# Fitting an antibody to a helix-and-loop surface of a DUF86 protein

A surface that mixes hydrocarbon with charged and polar groups poses a chemical dilemma: covering the former releases water favourably, whereas burying the latter can cost hydrogen bonds. The site studied here, on a DUF86 domain-containing protein from Planctomycetota, was such a mixture. All structures and effects on binding were computed, not measured.

Target sequence: MQPETRKFLYDVFQACEGLLEFTEGKNLADYKAELLLRSGVERQLMIIGEALSQAEKIDSNISNTISNIRQIVNLRNVIVHGYSTIENETIWGILQEHVPKLHEQVKILLGK

Starting antibody Fv: VH: DVQLQESGPSLVKPSQTLSLTCSVTGDSISEGKWSWIRKFPGNRLEYMGYVDESGDTYYNPSLKSRISITRDTSKNQYYLDLNSVTTEDTATYYCANGYLSYWGQGTLVTVSA VL: DIVLTQSPATLSVTPGNSVSLSCRASQSIDENLHWYQQKSHESPRLLIKFAWIRHSGIPSRFSGSGSGTDFTLSINSVETEDFGMYFCQQGLNGKVTFGGGTKLEIK

Folding the sequences together gives this model.
Amino acid sequence: MQPETRKFLYDVFQACEGLLEFTEGKNLADYKAELLLRSGVERQLMIIGEALSQAEKIDSNISNTISNIRQIVNLRNVIVHGYSTIENETIWGILQEHVPKLHEQVKILLGK
Amino acid sequence: DVQLQESGPSLVKPSQTLSLTCSVTGDSISEGKWSWIRKFPGNRLEYMGYVDESGDTYYNPSLKSRISITRDTSKNQYYLDLNSVTTEDTATYYCANGYLSYWGQGTLVTVSA
Amino acid sequence: DIVLTQSPATLSVTPGNSVSLSCRASQSIDENLHWYQQKSHESPRLLIKFAWIRHSGIPSRFSGSGSGTDFTLSINSVETEDFGMYFCQQGLNGKVTFGGGTKLEIK
Repeated sequence: MQPETRKFLYDVFQACEGLLEFTEGKNLADYKAELLLRSGVERQLMIIGEALSQAEKIDSNISNTISNIRQIVNLRNVIVHGYSTIENETIWGILQEHVPKLHEQVKILLGK
Repeated sequence: DVQLQESGPSLVKPSQTLSLTCSVTGDSISEGKWSWIRKFPGNRLEYMGYVDESGDTYYNPSLKSRISITRDTSKNQYYLDLNSVTTEDTATYYCANGYLSYWGQGTLVTVSA
Repeated sequence: DIVLTQSPATLSVTPGNSVSLSCRASQSIDENLHWYQQKSHESPRLLIKFAWIRHSGIPSRFSGSGSGTDFTLSINSVETEDFGMYFCQQGLNGKVTFGGGTKLEIK
């Protein structure tokens, strides 16, 4: 794995760790009520999308391990339109189903 | 949970105004966008418009001269007025949130002499 | 205005088989394509947001794919409760449009 690819995957891993920490012990009602939590989550999802896009450009083989990589990269498009186009329930679904999965997949690629 | 419920007459005469109410529970209509949609016989859906958190509206251009969407935040209700109806306005009318993720049960409105 | 064209208009399937429903946009809408199910005398039920994100409570046999102009809803191992109408919807720039629908019926 090229050093630059490893750097981007580490950024993804750290963002996933942050998301898991931010949402620990929280539920959908908490997410809907807490502006700071929502803002932090959206920022980390943007970081994930950008870092995965860059890593895939360098090493397309990461898609053999990271499921839904194109869809995760494309979350940037959804988030960039802001709160008026993406519902809190939709982001919460991503946090509950897809972030833990991505975290484990990136962990495998990094040899952790 | 967010719930929406349409209410109003089921029969309206041509040239009159169709007026419907959407009652919302589990969320405040003072935030976000709140929509009206209709489904014609033959399963064609048409987005009619919304009212937003500032009280500003968007209307489908095909309806712009005839449609008015208003709200009363103290009652947590918003309203549809469709002027000068014809039999072609016969449809099931739905209210929904701005994301179109919560819908009312729908109310059939027939326009007939 | 962005036109959404759904095909086929009607799809007959034996329960247990898998199906794919198509939605094509008249111009690129990126992933801004959403899928709904509507059974007789019911309101539309949101299935998939943003082409691929399954809505809360939707069974995993439903999945969505596509980007740009070509989108697919897949139903693996269709169940008897899945029969009904399916609509795609987009709302790019606040201008909501719907597809004409696909009727999924028992073969």

Numbering is sequential along each chain. Antibody residues are marked HC (heavy chain) or LC (light chain); unmarked residues belong to the target. Each mutant was made from the current lead, initially the starting antibody, and compared with it.

## LC glutamate 31 to serine, tryptophan 52 to tyrosine and isoleucine 53 to serine

This mutant ranked far lower and could not be placed reliably on the target. In the lead, LC Glu31 (CDR-L1) hydrogen-bonded to Asn74. Within CDR-L2, LC Trp52 lay against Asn68, Gln71, Leu75 and His98, and LC Ile53 against Thr90 and Ile94. Three smaller side chains probably covered these helices poorly, although none could be blamed individually.

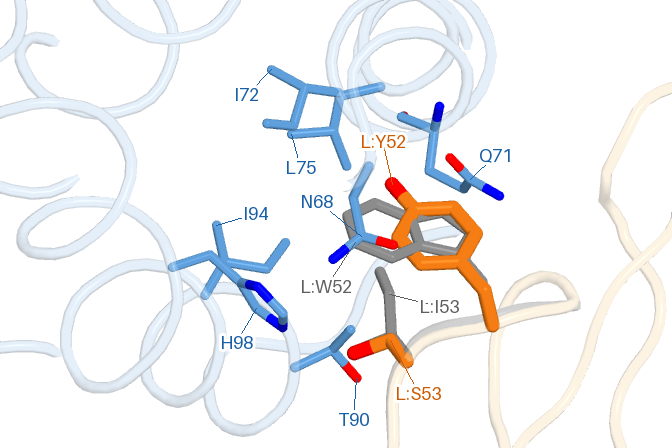
LC tryptophan 52 to tyrosine and isoleucine 53 to serine, overlaid on the lead's pose near Leu75, Ile94 and His98, with old side chains gray, new ones orange and target residues blue. Each close-up shows one of several predicted models, with close polar atoms joined by dashes; the description keeps to bonds found in a majority of the models.

## HC asparagine 97 to phenylalanine and tyrosine 99 to phenylalanine

Predicted affinity decreased sharply with these CDR-H3 mutations, and no credible complex emerged. HC Asn97 had only grazed Glu87, while HC Tyr99 had hydrogen-bonded to the Tyr83 backbone and rested against Ile86 and Glu87. Losing the hydroxyl, or adding a bulky ring nearby, may have spoiled the fit to this target loop.

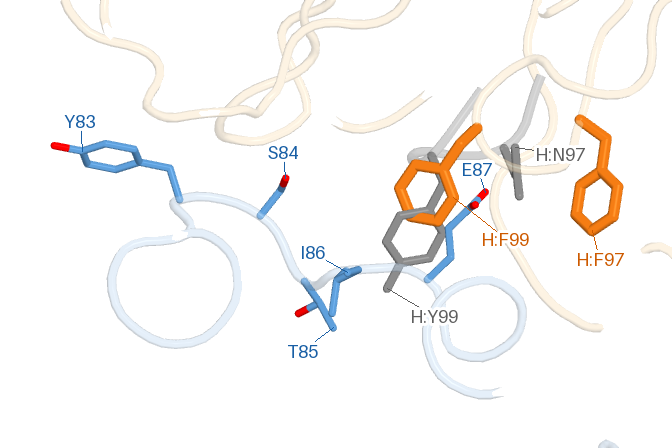
HC asparagine 97 and tyrosine 99 to phenylalanine, with Tyr83, Ile86 and Glu87.

## LC phenylalanine 50 to glutamate and isoleucine 53 to glutamine

The predicted effect was strongly negative, leaving the binding mode uncertain. LC Phe50 (CDR-L2) had covered Val78, Ile86 and Thr90, adjoining the patch under LC Ile53. A carboxylate and an amide would presumably shed water here with little compensation.

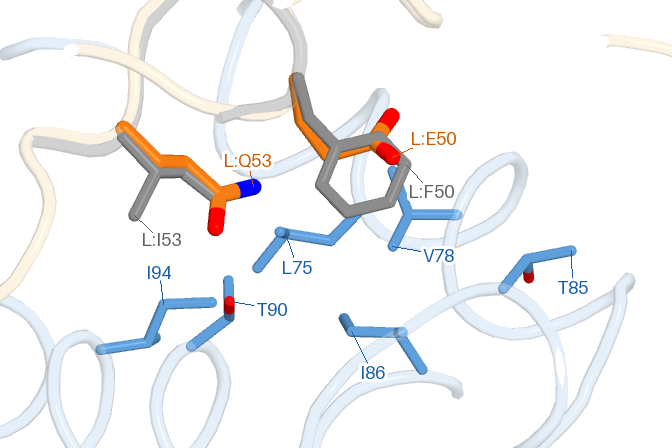
LC phenylalanine 50 to glutamate and isoleucine 53 to glutamine, overlaid on the lead's pose near Val78, Ile86, Thr90 and Ile94.

## LC glutamate 31 to isoleucine and phenylalanine 50 to tryptophan

This mutant ranked higher and became the current lead. LC Ile31 exchanged the hydrogen bond to Asn74 for broader contact with Gln71, Asn74, Leu75 and Val78, suggesting that hydrocarbon suited this helix face. LC Trp50 retained Val78 and Ile86 but left Thr90.

The antibody also repositioned. In the framework, LC Lys49 formed a hydrogen bond to Thr90 and the LC Gly66 backbone one to Gln71, while those from HC Tyr99 to Tyr83 and HC Tyr102 to Glu89 disappeared.

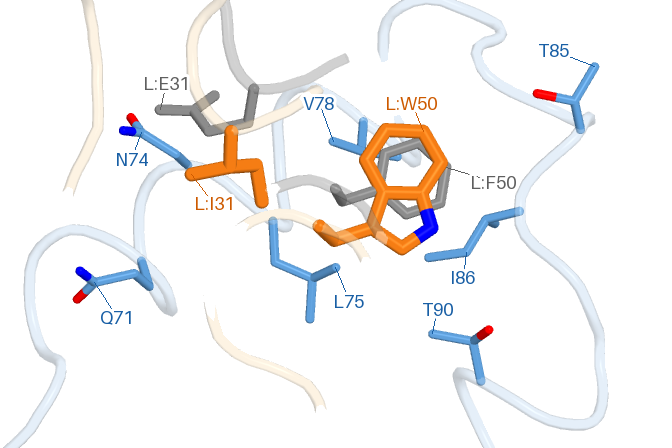
LC glutamate 31 to isoleucine and phenylalanine 50 to tryptophan, with Gln71, Asn74, Val78 and Ile86.

## HC serine 101 to arginine and LC isoleucine 53 to glycine

Together these were predicted to impair binding. HC Ser101 (CDR-H3) had been marginally in contact with Glu87, and arginine found no lasting partner despite its complementary charge. LC Gly53 scarcely reached Thr90 and Ile94. LC Trp50 and LC Trp52, respectively, picked up those residues, apparently without making good the loss, and LC Lys49 no longer bonded to Thr90.

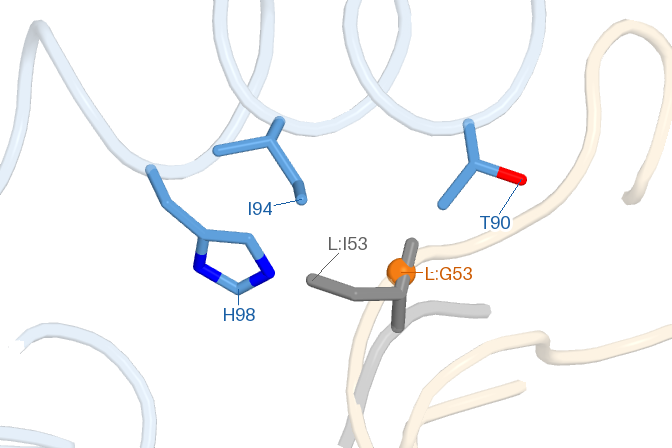
LC isoleucine 53 to glycine, with Thr90, Ile94 and His98.

## LC aspartate 30 to glutamine and tryptophan 50 to lysine

The mutant ranked much lower, with no dependable orientation. LC Asp30 (CDR-L1) had merely brushed Asn77, whereas LC Trp50 had covered Val78 and Ile86. As with the earlier glutamate, a charge facing these nonpolar residues was the likelier cause, though it was not tested alone.

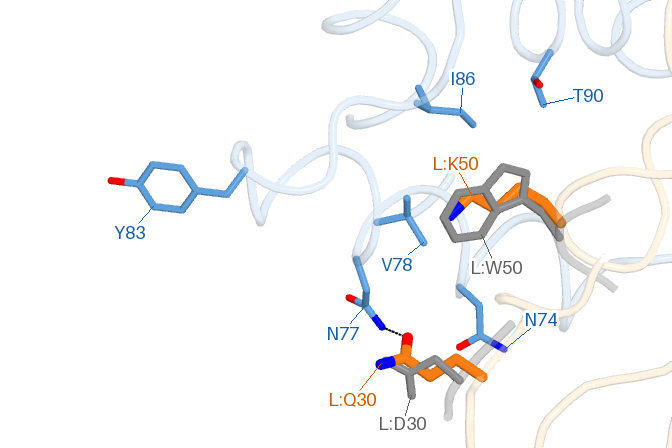
LC aspartate 30 to glutamine and tryptophan 50 to lysine, with Asn77, Val78 and Ile86.

## LC tryptophan 50 to phenylalanine and isoleucine 53 to leucine

Predicted affinity increased, and this mutant took over as lead. The restored LC Phe50 added Thr85 and Thr90 to Val78 and Ile86, so the smaller ring may have seated better. LC Leu53 kept Ile94 but traded Thr90 for His98, and HC Tyr99 regained its bond to the Tyr83 backbone. Of the earlier gain's mutations, only LC Ile31 now remained.

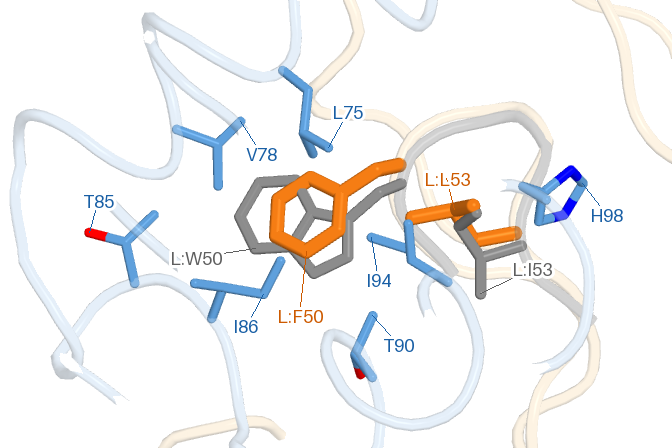
LC tryptophan 50 to phenylalanine and isoleucine 53 to leucine, with Val78, Thr85, Ile86, Thr90 and Ile94.

## HC tyrosine 99 to phenylalanine and LC tryptophan 52 to leucine

This pair was predicted to impair binding severely. HC Phe99 kept Glu87 but lost Ile86 and the bond to Tyr83. LC Leu52 abandoned the indole's site among Asn68, Gln71, Ile72 and His98, instead touching Asn74 and bonding to it through the backbone. The antibody moved, and LC Asp30 lost the hydrogen bonds it had by then formed with Asn74 and Asn77. Either mutation could have loosened an anchor.

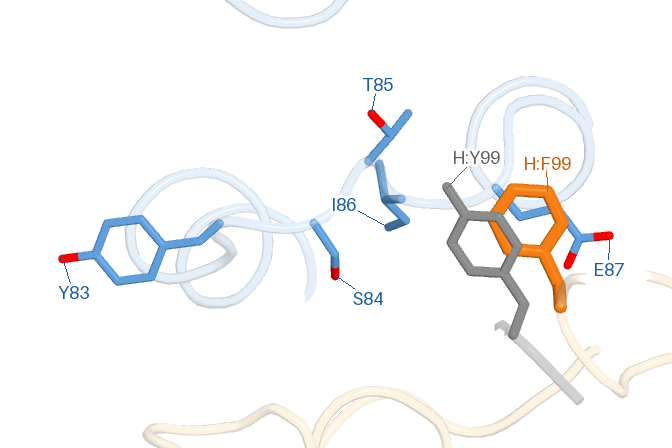
HC tyrosine 99 to phenylalanine, with Tyr83, Ile86 and Glu87.

## HC asparagine 97 to glycine and tyrosine 102 to leucine

The predicted effect was negative. Neither CDR-H3 position engaged the target appreciably before or after, so their own contacts did not explain it. Elsewhere, HC Tyr99 left Ile86, and hydrogen bonds from HC Ser101 to Glu87 and LC Asp30 to Asn74 vanished, perhaps reflecting a change in loop shape.

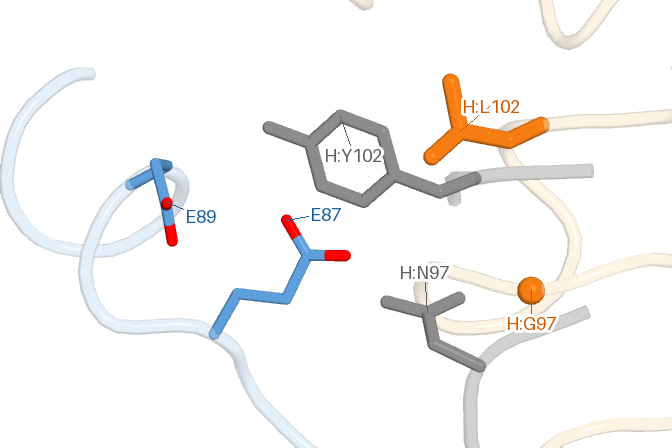
HC asparagine 97 to glycine and tyrosine 102 to leucine, with Glu87 and Glu89.

## HC tyrosine 99 to histidine, LC leucine 53 to isoleucine and LC histidine 55 to tryptophan

These mutations were predicted to improve binding and were all carried forward. HC His99 lay along Ser84, Thr85 and Glu87 without bonding to Tyr83, so that bond was evidently dispensable here. LC Ile53 returned to Thr90 and Ile94. In CDR-L2, where LC His55 had made no persistent contact, tryptophan spread over Glu87, Glu89 and Thr90, and HC Tyr102 recovered its bond to Glu89. The added surface plausibly helped, but the contributions were not separated.

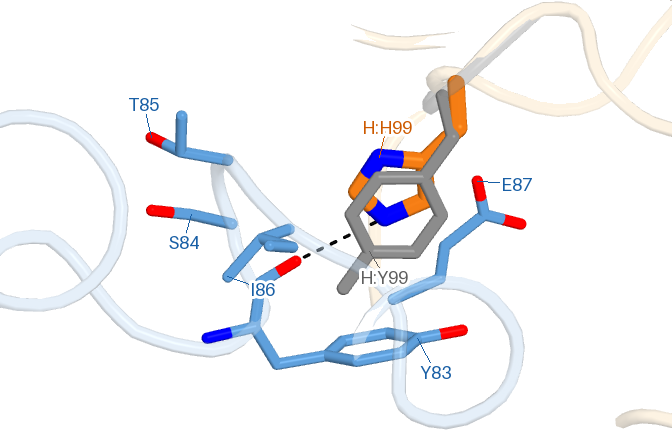
HC tyrosine 99 to histidine, with Ser84, Thr85 and Glu87.

## LC isoleucine 31 to leucine and tryptophan 52 to asparagine

A large decrease in predicted affinity followed, and the complex was poorly defined. LC Ile31 had contacted Gln71, Asn74 and Val78, while LC Trp52 had spanned Asn68, Gln71, Ile72, Leu75 and His98. A short amide probably could not replace so broad a ring.

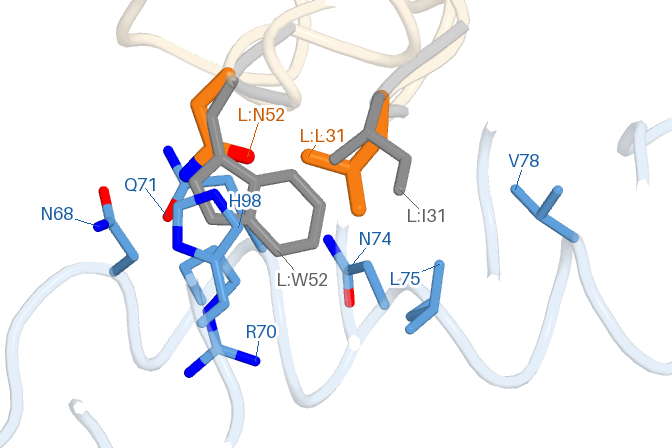
LC isoleucine 31 to leucine and tryptophan 52 to asparagine, overlaid on the lead's pose near Gln71, Leu75, Val78 and His98.

## LC phenylalanine 50 to valine and arginine 54 to glycine

This mutant ranked far below the lead. LC Val50 lost Val78, Thr85 and Ile86, keeping only a faint touch on Thr90, which suggested that hydrophobicity without reach was insufficient. LC Gly54 simultaneously removed the salt bridge from CDR-L2 to Glu97.

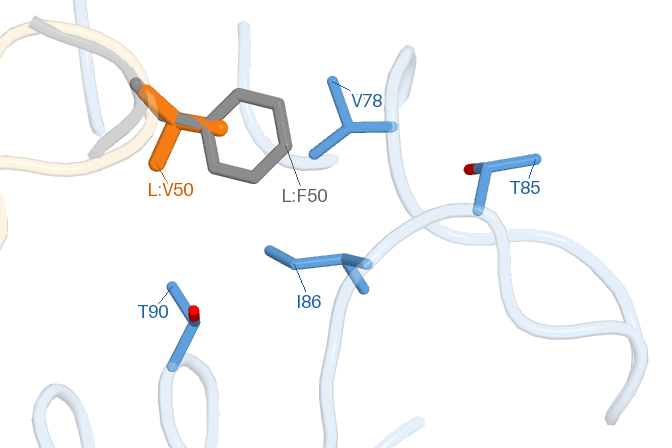
LC phenylalanine 50 to valine, with Val78, Thr85, Ile86 and Thr90.

## LC isoleucine 31 to leucine and tryptophan 52 to phenylalanine

Predicted affinity was essentially unchanged, and the lead was retained. LC Leu31 preserved the isoleucine's contacts and added Leu75. LC Phe52 kept the indole's partners except Ile72 and gained a backbone hydrogen bond to His98, while LC Trp55 lost Thr90. Since the asparagine mutant also carried LC Leu31, its steep decline could now be traced to LC position 52.

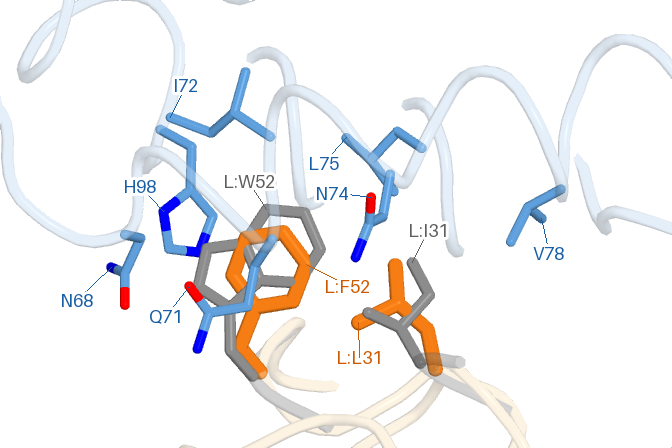
LC isoleucine 31 to leucine and tryptophan 52 to phenylalanine, with Gln71, Leu75, Val78 and His98.

## LC tryptophan 52 to histidine, isoleucine 53 to methionine and tryptophan 55 to tyrosine

The predicted effect was markedly negative, and no trustworthy placement was found. Both indoles, one over Leu75 and His98 and the other over Glu89 and Thr90, had become smaller, more polar rings, with a flexible chain replacing the branched one at Ile94. Aromatic character alone was apparently not enough to sustain CDR-L2.

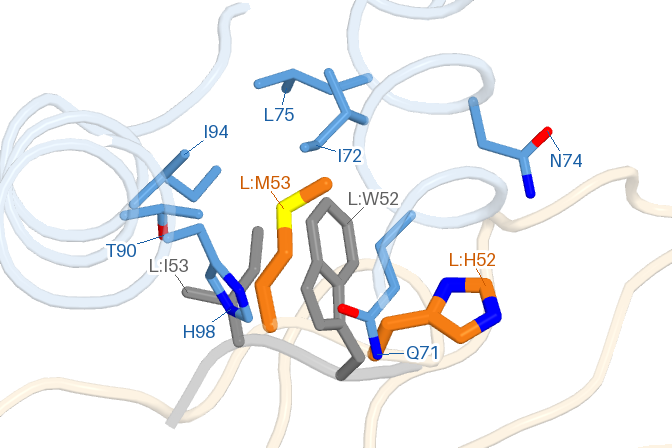
LC tryptophan 52 to histidine and isoleucine 53 to methionine, with Leu75, Thr90, Ile94 and His98.

## HC tyrosine 102 to asparagine and LC isoleucine 53 to leucine

The mutant ranked lower. HC Asn102 lost the tyrosine's hydrogen bond to Glu89, and a salt bridge between LC Lys49 and Glu87 also disappeared. LC Leu53 still met Thr90 and Ile94 and had featured in an earlier lead, making the shortened HC side chain the more probable cause.

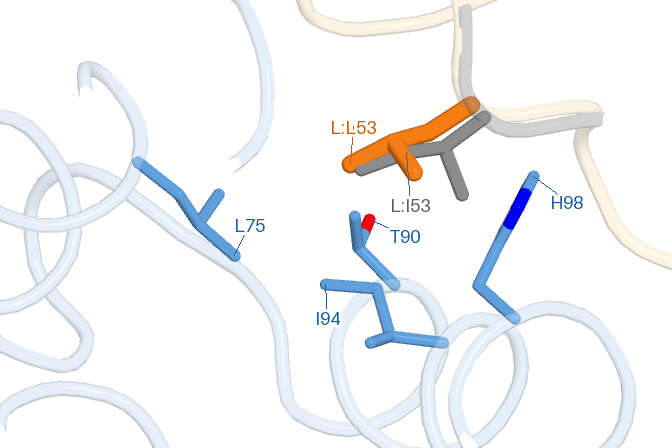
LC isoleucine 53 to leucine, with Thr90 and Ile94.

## What the predictions favored

The best design differed from the start by HC tyrosine 99 to histidine, LC glutamate 31 to isoleucine and LC histidine 55 to tryptophan. It ranked far higher than the starting antibody, with a confidently modelled interface.

Final sequence: VH: DVQLQESGPSLVKPSQTLSLTCSVTGDSISEGKWSWIRKFPGNRLEYMGYVDESGDTYYNPSLKSRISITRDTSKNQYYLDLNSVTTEDTATYYCANGHLSYWGQGTLVTVSA VL: DIVLTQSPATLSVTPGNSVSLSCRASQSIDINLHWYQQKSHESPRLLIKFAWIRWSGIPSRFSGSGSGTDFTLSINSVETEDFGMYFCQQGLNGKVTFGGGTKLEIK

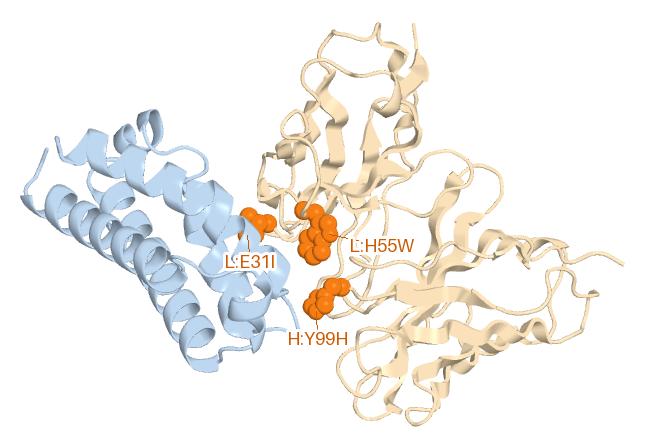
The final complex, with the target pale blue, the antibody pale orange and side chains differing from the start as orange spheres.

The predictions favored a nonpolar core centred on CDR-L2: phenylalanine at LC 50 over Val78 and Ile86, tryptophan or phenylalanine at LC 52 against Leu75 and His98, and isoleucine or leucine at LC 53 on Ile94. It was extended by isoleucine or leucine at LC 31 beside Val78 and tryptophan at LC 55 across Glu89 and Thr90.

Around this core, the favored design placed histidine at HC 99 along the target loop and paired polar groups: LC Asp30 with Asn74 and Asn77, LC Lys49 and HC Ser101 with Glu87, HC Tyr102 with Glu89, and LC Arg54 with Glu97. Although mutations were always tested in combination, the predictions argued against charge or a short side chain at LC 50, polar or nonaromatic replacements at LC 52, small or polar residues at LC 53, phenylalanine at HC 99, and removal of the tyrosine at HC 102.